Side-chain substitutions in a nanobody against L-rhamnose 1-dehydrogenase

The target is L-rhamnose 1-dehydrogenase (NAD(P)(+)) from the Terrabacteria group: MQNVFLKGACIISEFSQRVVMITGGSRGIGGAIARGFGAEGARVVINHFKDDNNAADTAAIIRESGGETLTIDADVADSSQVGAMVAQVIETWGRIDILVCNAGICPFYDFLDISEEIWDRTLDVNLKGVFLVSQAVARHMVERGGGGRIIATSSISSMVGGTQQAHYCASKAGINLLIKSMALSLAPHQITCNAVLPGTVETALNRDALQDAAARIEYERKIPLGRVGQPDDITGAVMFLASQGAQWMTGSLIVIDGGTTSAFQ

The starting nanobody, numbered sequentially along its chain, is: QVKLQESGGGLVQPGESLTLSCAVSVRLDSGVNLGWYRQAPGKQREMVASIDGTDFTYYLDSVKGRFTVSRDNTKNTVKLQMNSLKPEDTAIYYCNAQDEETIIPVRYWGQGTQVTVSS

In silico complex, binder last:
Amino acid sequence: MQNVFLKGACIISEFSQRVVMITGGSRGIGGAIARGFGAEGARVVINHFKDDNNAADTAAIIRESGGETLTIDADVADSSQVGAMVAQVIETWGRIDILVCNAGICPFYDFLDISEEIWDRTLDVNLKGVFLVSQAVARHMVERGGGGRIIATSSISSMVGGTQQAHYCASKAGINLLIKSMALSLAPHQITCNAVLPGTVETALNRDALQDAAARIEYERKIPLGRVGQPDDITGAVMFLASQGAQWMTGSLIVIDGGTTSAFQ
Amino acid sequence: QVKLQESGGGLVQPGESLTLSCAVSVRLDSGVNLGWYRQAPGKQREMVASIDGTDFTYYLDSVKGRFTVSRDNTKNTVKLQMNSLKPEDTAIYYCNAQDEETIIPVRYWGQGTQVTVSS
Repeated sequence: MQNVFLKGACIISEFSQRVVMITGGSRGIGGAIARGFGAEGARVVINHFKDDNNAADTAAIIRESGGETLTIDADVADSSQVGAMVAQVIETWGRIDILVCNAGICPFYDFLDISEEIWDRTLDVNLKGVFLVSQAVARHMVERGGGGRIIATSSISSMVGGTQQAHYCASKAGINLLIKSMALSLAPHQITCNAVLPGTVETALNRDALQDAAARIEYERKIPLGRVGQPDDITGAVMFLASQGAQWMTGSLIVIDGGTTSAFQ
Repeated sequence: QVKLQESGGGLVQPGESLTLSCAVSVRLDSGVNLGWYRQAPGKQREMVASIDGTDFTYYLDSVKGRFTVSRDNTKNTVKLQMNSLKPEDTAIYYCNAQDEETIIPVRYWGQGTQVTVSS
């Protein structure tokens, strides 16, 4: 809040009292997005699958900052559970204004070791899950009227490949064109559909690997801004895409990678 | 630093059972994929069983129906129940952990535990 004319003034956020659903919202990027909306007074739905402790921790932080929360354990790859989750939110808060499709997995396997079951599960969570949740929420938004915002978390791996993640790359590339198709179909209903494409973001697990100075230098050398990203580095772009300032953005893919994919490595 | 410690290996007769256990030093949640690999003498290391952060399990074809992987996130453990053991299952068994939520391909390994099925 750097408004020269409003030093010290309390400004009610455009997100205050808005209902924001975040899939995979219990930790990492999803958790950071959830906390960002919560700090602005939103009513935040934290979806997770079998991640009760992290969901509770994130919910507590949001409540301490003045937001309201609802946590729902549901597998985004299961249409029945998705339907029940959306119904529960509508029963509780009457609407969904903003959807962030963030749930995803990246199990690493050498290409020749990717089984059909691993392939299917990855696509089910990362791609089918975006389809199922966004379709259910968009139906609600169309029936309710008044527009909406749908943002999906893709990846720079949707545009460039990496070893051990062929299945992940395929799933994230699918999100990109799904979002563009949804944008065209939902524009008559004033619903915008966009994706963010994060680069390398630190997690609790990979932080230990990055404590080695040589390993850290190697990863950060490939990032023009000179550091590995944090989950909060993604939050601002997602919230902007949900805001009034993004009202003419639909079908957009927004890279957030510290410059990594802007050049050959 | 992520540490993995296997236990439960040993010498058994064909048809018998063993349970391998692995203690993991980091809090287990849905973002951590866990698994068991094995390496027999003169062979490359191969994935035996894996359990992802949502409890979906994957198995090497030759162990399907005989081996069961499970995890207990409250105890920070992953287990491999090995039934109907065969001499072909003789190997060093390694516990593995990896992050499912980032594009950084980091894996952590235990020191391994020997399983020997007498011929």

All structures and effects on binding are computed, and none has been tested experimentally.

Introduced into the starting binder, V26I/T102N/P105L is a predicted setback for binding. Ile26 in CDR1 rests against target Leu205, which valine only grazed. In CDR3, Asn102 still lies against target Asn206, while Leu105 keeps proline's contact with target Phe108 and reaches Gln164. This added packing does not explain the loss, although proline's rigidity may matter to the loop. The starting design remains the running best.

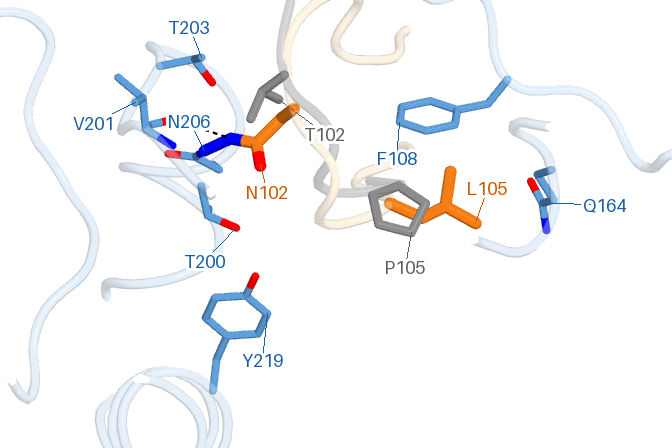
T102N/P105L near target Phe108, Gln164 and Asn206, with old side chains in gray, new ones in orange and target residues in blue. Here and below, any dashes link polar atoms that lie close in one sampled model; a bond that most other predictions lack is treated as absent in the text.

If Y58D/E100L is made, binding is predicted to be better. In CDR2, Tyr58 lay against target Glu117 and Ile118. Asp58 retains the Ile118 contact and hydrogen bonds to target Ser115, although it brings a negative charge near Glu117. In CDR3, Leu100 preserves the backbone hydrogen bond to target Cys106 and packs against Ile105 and Pro107, nonpolar neighbors that plausibly suit leucine better than glutamate. Either substitution could be responsible, and both are carried forward.

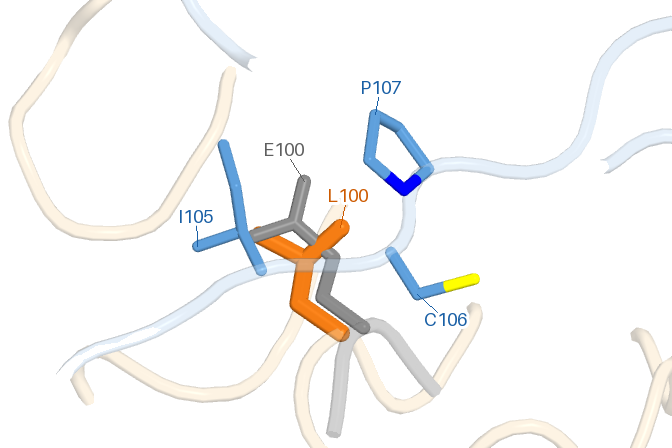
E100L beside target Ile105, Cys106 and Pro107.

The S30A/E101D/T102S variant is expected to bind better than the running best. Ala30 in CDR1 stays against target Asp51 and adds a hydrogen bond through its backbone. Asp101 keeps glutamate's salt bridge to target Arg27 and also meets Thr203. Ser102 holds threonine's hydrogen bond to target Asn206 but gives up the one to the Val201 backbone. Smaller side chains may fit more easily here while keeping the useful polar contacts. This variant becomes the running best.

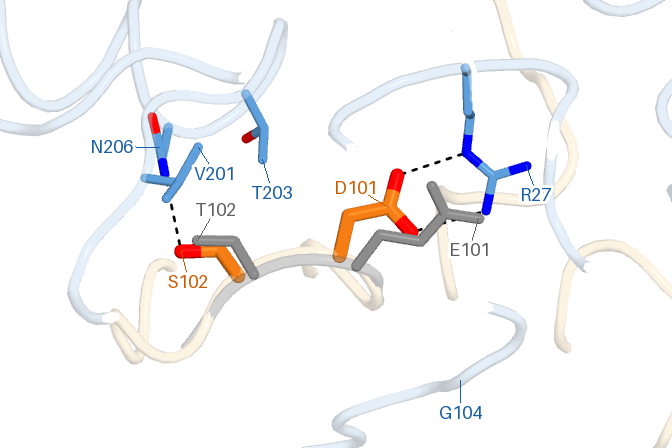
E101D/T102S with target Arg27, Thr203 and Asn206.

In comparison to the running best, the binder carrying F56Q/Q98L shows a large loss of predicted affinity. Phe56 in CDR2 had rested against target Glu117 and Arg121, and Gln98 in CDR3 had hydrogen bonded to the backbone of target Phe108. Glutamine lacks the ring's broad surface, and a leucine side chain cannot hydrogen bond. The variant cannot be placed reliably on the target, so these are only possible causes, and it is set aside.

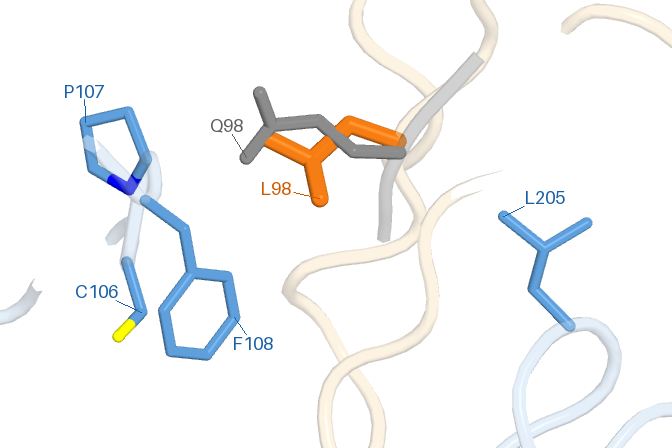
Q98L near target Pro107 and Phe108, with the variant superimposed on the earlier design's pose.

With T54S/P105R, the modeled association with the target seems to deteriorate. Ser54 in CDR2 keeps threonine's contacts with target Phe49 and Lys50 and adds a hydrogen bond to Arg121. Arg105 remains against target Phe108, reaches Gln164, and forms hydrogen bonds with Tyr219 and the Thr163 backbone. These contacts offer no clear reason for the decline, but proline has again been removed, which may loosen CDR3. Neither substitution is kept.

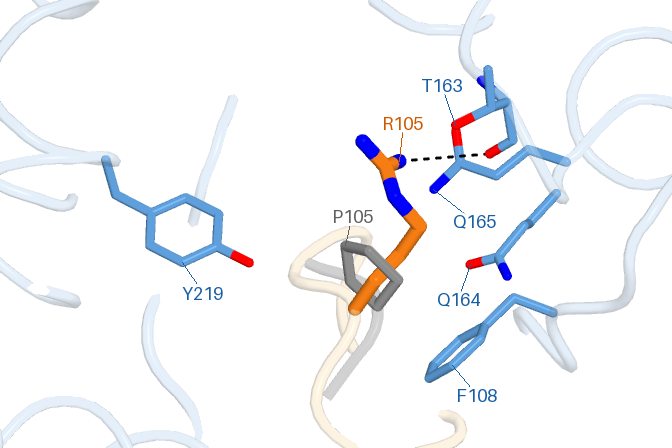
P105R among target Phe108, Thr163, Gln164 and Tyr219.

Introduced into the running best, F56L/D58R is a major setback for predicted binding. Leu56 only brushes target Glu117 and loses the ring's packing against Arg121. Arg58 still touches target Ile118 but drops the hydrogen bond to Ser115. A positive charge might seem a natural partner for target Glu117, yet no such pair forms, and the salt bridge from binder Lys64 to that glutamate disappears. The running best is unchanged.

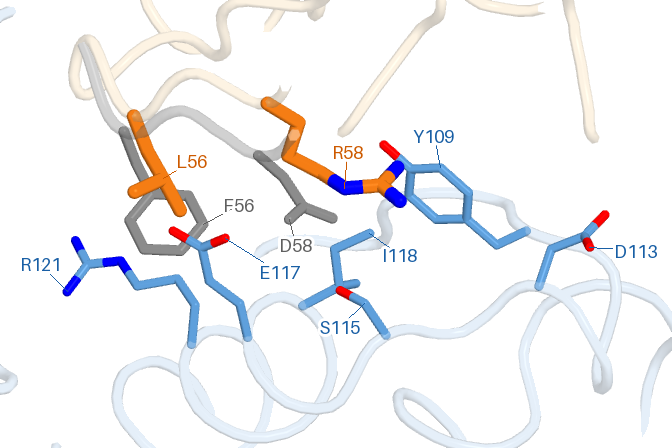
F56L/D58R facing target Ser115, Glu117, Ile118 and Arg121.

If A30S/P105R/R107H is made, binding is expected to be much poorer. Ser30 trades alanine's backbone hydrogen bond to target Asp51 for a bond to target Arg27, and Arg105 makes the same contacts as in T54S/P105R. His107 in CDR3 loses arginine's hydrogen bond to the backbone of target Phe108 and finds no stable partner. These losses may compound the cost of replacing proline, and the variant is discarded.

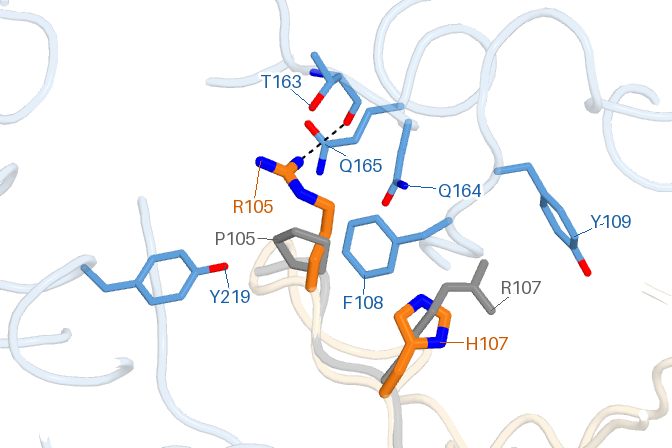
P105R/R107H near target Phe108, Tyr109, Thr163 and Gln164.

The D55L/F56L/S102R variant is predicted to bind far worse. It removes the charge that paired Asp55 in CDR2 with target Lys50, along with the neighboring Phe56 ring. It also puts a long, charged arginine where a small serine hydrogen bonded to target Asn206. Any of these could disrupt the fit, but no dependable binding geometry emerges to distinguish them. None is retained.

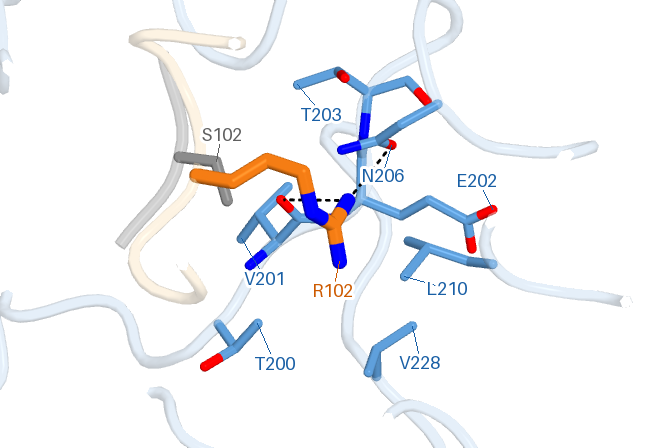
S102R with target Val201, Thr203, Asn206 and Leu210.

Compared with the running best, the binder carrying I104M/R107H/Y108F shows a gain in computed affinity. Flexible, nonpolar Met104 keeps isoleucine's packing against target Asn206, Leu210 and Tyr219 while leaving Thr200. His107 now hydrogen bonds to target Gln164, so its role appears to depend on its neighbors. Binder Phe108 gives up tyrosine's hydrogen bonds to the target backbone, but its packing extends from Leu205 to Asp208 and Ala209. A closer fit against this helix may contribute, and these CDR3 substitutions enter the running best together.

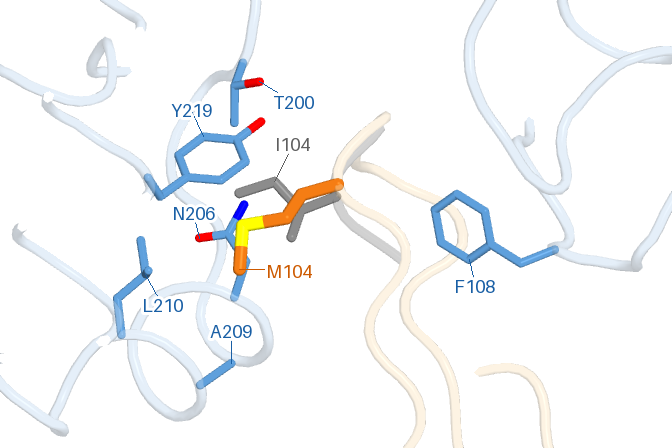
I104M among target Thr200, Asn206, Leu210 and Tyr219.

With G31F/D52Q, the predicted association deteriorates sharply. Gly31 in CDR1 made only glancing contact with target Arg27, and Asp52 in CDR2 had no lasting target partner, so lost contacts do not explain the result. A bulky ring in place of glycine could crowd the interface or reshape the loop, but the variant's position on the target is too uncertain to tell. It is not carried forward.

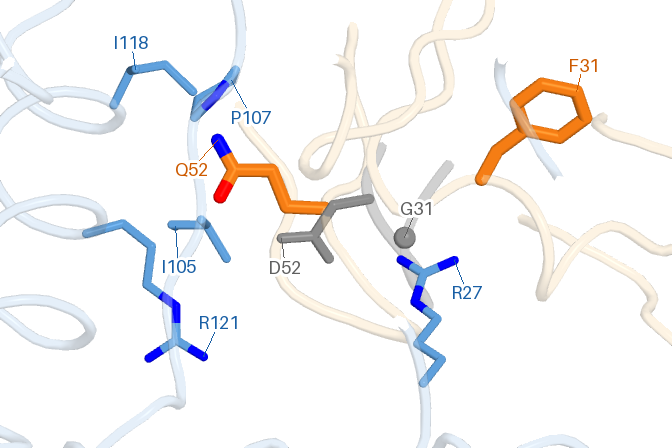
G31F/D52Q with target Arg27, Ile105, Pro107 and Arg121.

Introduced into the running best, T54V/F56D/V106Y is a predicted setback. Val54 preserves threonine's contacts and adds packing against target Lys50, while Tyr106 in CDR3 touches target Ala209 just as valine did. Asp56 replaces the ring's packing against target Glu117 and Arg121 with a salt bridge to Arg121. That charge pair may be a poor exchange for aromatic surface, though its effect is not isolated. The running best stands.

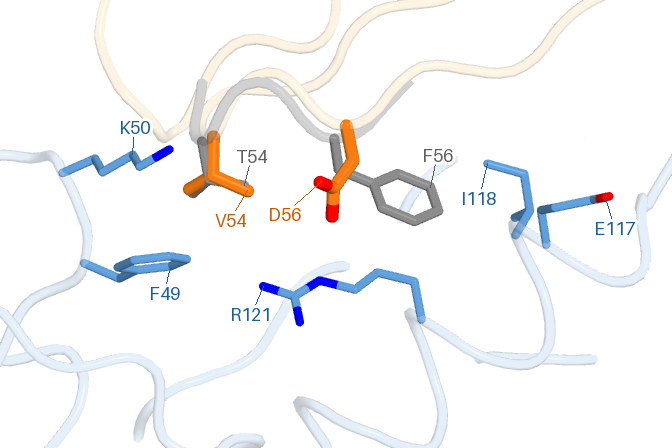
T54V/F56D beside target Phe49, Lys50, Glu117 and Arg121.

If R27Y/I103L/M104S is made, binding is expected to be much poorer. Binder position 27, in CDR1, shifts its hydrogen bond from target Asn54 to Asn53. In CDR3, Leu103 keeps contact with target Tyr168 and Gly199 but loses Ile156 and Thr200, suggesting that the side chain's branching matters. Small, polar Ser104 fails to reproduce methionine's packing against target Asn206, Leu210 and Tyr219. Reduced nonpolar contact is a plausible cause, and the variant is dropped.

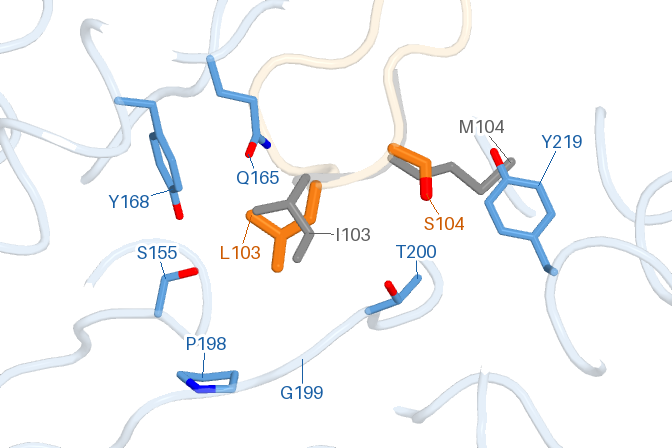
I103L/M104S near target Tyr168, Gly199, Thr200 and Tyr219.

The G53Q/D58F/M104R variant is predicted to bind far worse. Gln53 in CDR2 gains a hydrogen bond to target Arg27, where glycine scarcely reached the target. Phe58 spreads over target Glu117, Ile118 and Arg121 but cannot bond to Ser115. Arg104 hydrogen bonds to target Thr200 and stays against Tyr219, yet leaves Asn206 and Leu210. Placing a charge in this partly nonpolar site may cost more than the new bonds return. The running best is retained.

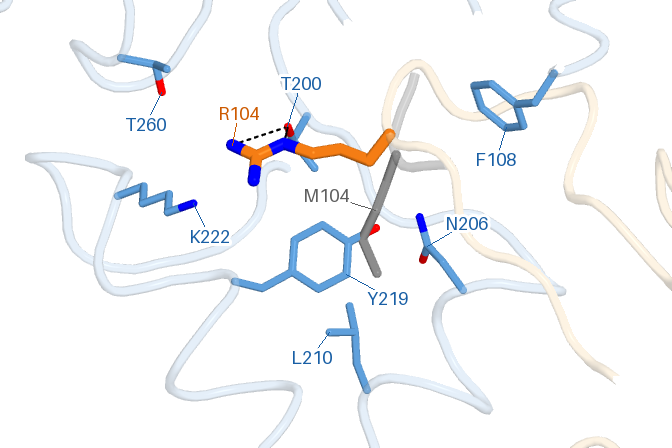
M104R with target Thr200, Asn206, Leu210 and Tyr219.

In comparison to the running best, the binder carrying G53D/F56L/I103Y shows a large loss of modeled affinity. Asp53 gains a salt bridge to target Arg27. Leu56 keeps contact with target Arg121 but not Glu117, which also loses its salt bridge to binder Lys64. Tyr103 reaches target Ser157 while leaving Tyr168 and Gly199, perhaps because the larger ring cannot sit where isoleucine does. These substitutions are also set aside.

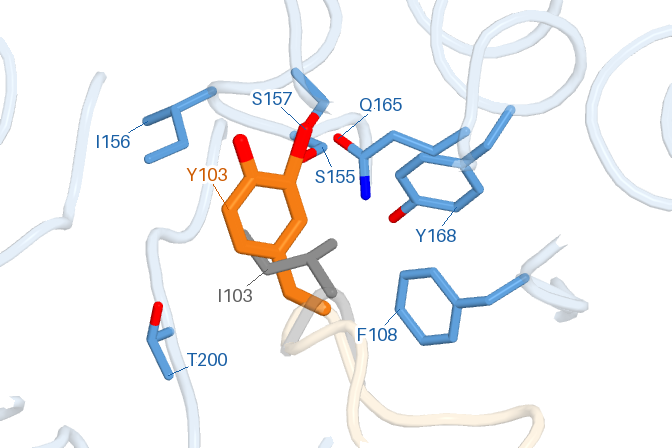
I103Y among target Ile156, Ser157, Tyr168 and Thr200.

With D29I/D101Y/P105F, the computed association seems to deteriorate severely. Ile29 in CDR1 removes a negative charge near target Asp51, but also the group that hydrogen bonded to target Asn54. Tyr101 cannot replace aspartate's salt bridge to target Arg27, and Phe105 displaces the proline that lay against target Phe108. The variant has no reliable placement from which to read new contacts, and it is not kept.

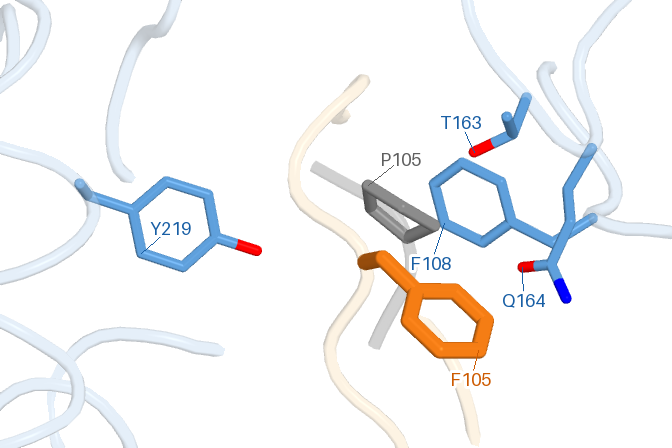
P105F near target Phe108, Thr163, Gln164 and Tyr219.

The best design overall carries S30A/Y58D/E100L/E101D/T102S/I104M/R107H/Y108F. Its interface is modeled with confidence, and it is predicted to bind far better than the starting nanobody.

Its sequence is: QVKLQESGGGLVQPGESLTLSCAVSVRLDAGVNLGWYRQAPGKQREMVASIDGTDFTDYLDSVKGRFTVSRDNTKNTVKLQMNSLKPEDTAIYYCNAQDLDSIMPVHFWGQGTQVTVSS

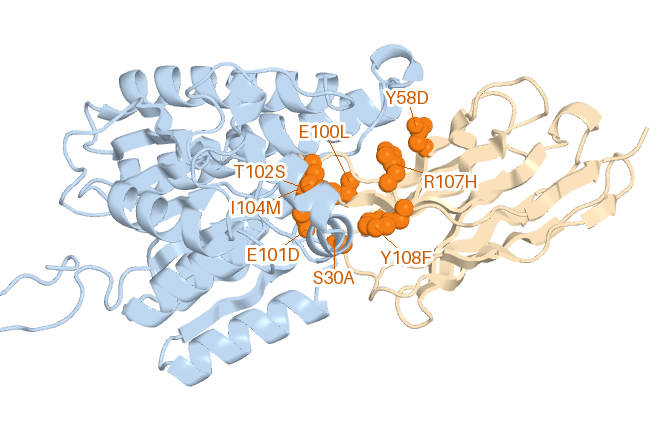
The final complex, with the target in pale blue, the binder in pale orange and the side chains that differ from the start as orange spheres.

Because the substitutions came in groups, preferences at single positions remain inferences. The predictions favor an interface carried mainly by CDR3, with nonpolar side chains matched in shape to the target: Leu100 against target Pro107, Ile103 against target Ile156 and Tyr168, Met104 against target Leu210 and Tyr219, and binder Phe108 along target Leu205 to Ala209. Among them, short polar residues serve well, with Asp101 pairing with target Arg27 and Ser102 bonding to target Asn206. Outside CDR3, the predictions favor a small Ala30 beside target Asp51, an aromatic Phe56 against target Glu117 and Arg121, and Asp58 bonding to target Ser115.

They disfavor replacing binder Phe56 or Pro105, since every variant that does so fares worse. They also argue against large side chains at binder position 58, leucine or tyrosine at 103, and a small polar or positively charged residue at 104, even when the variant gains hydrogen bonds or salt bridges elsewhere.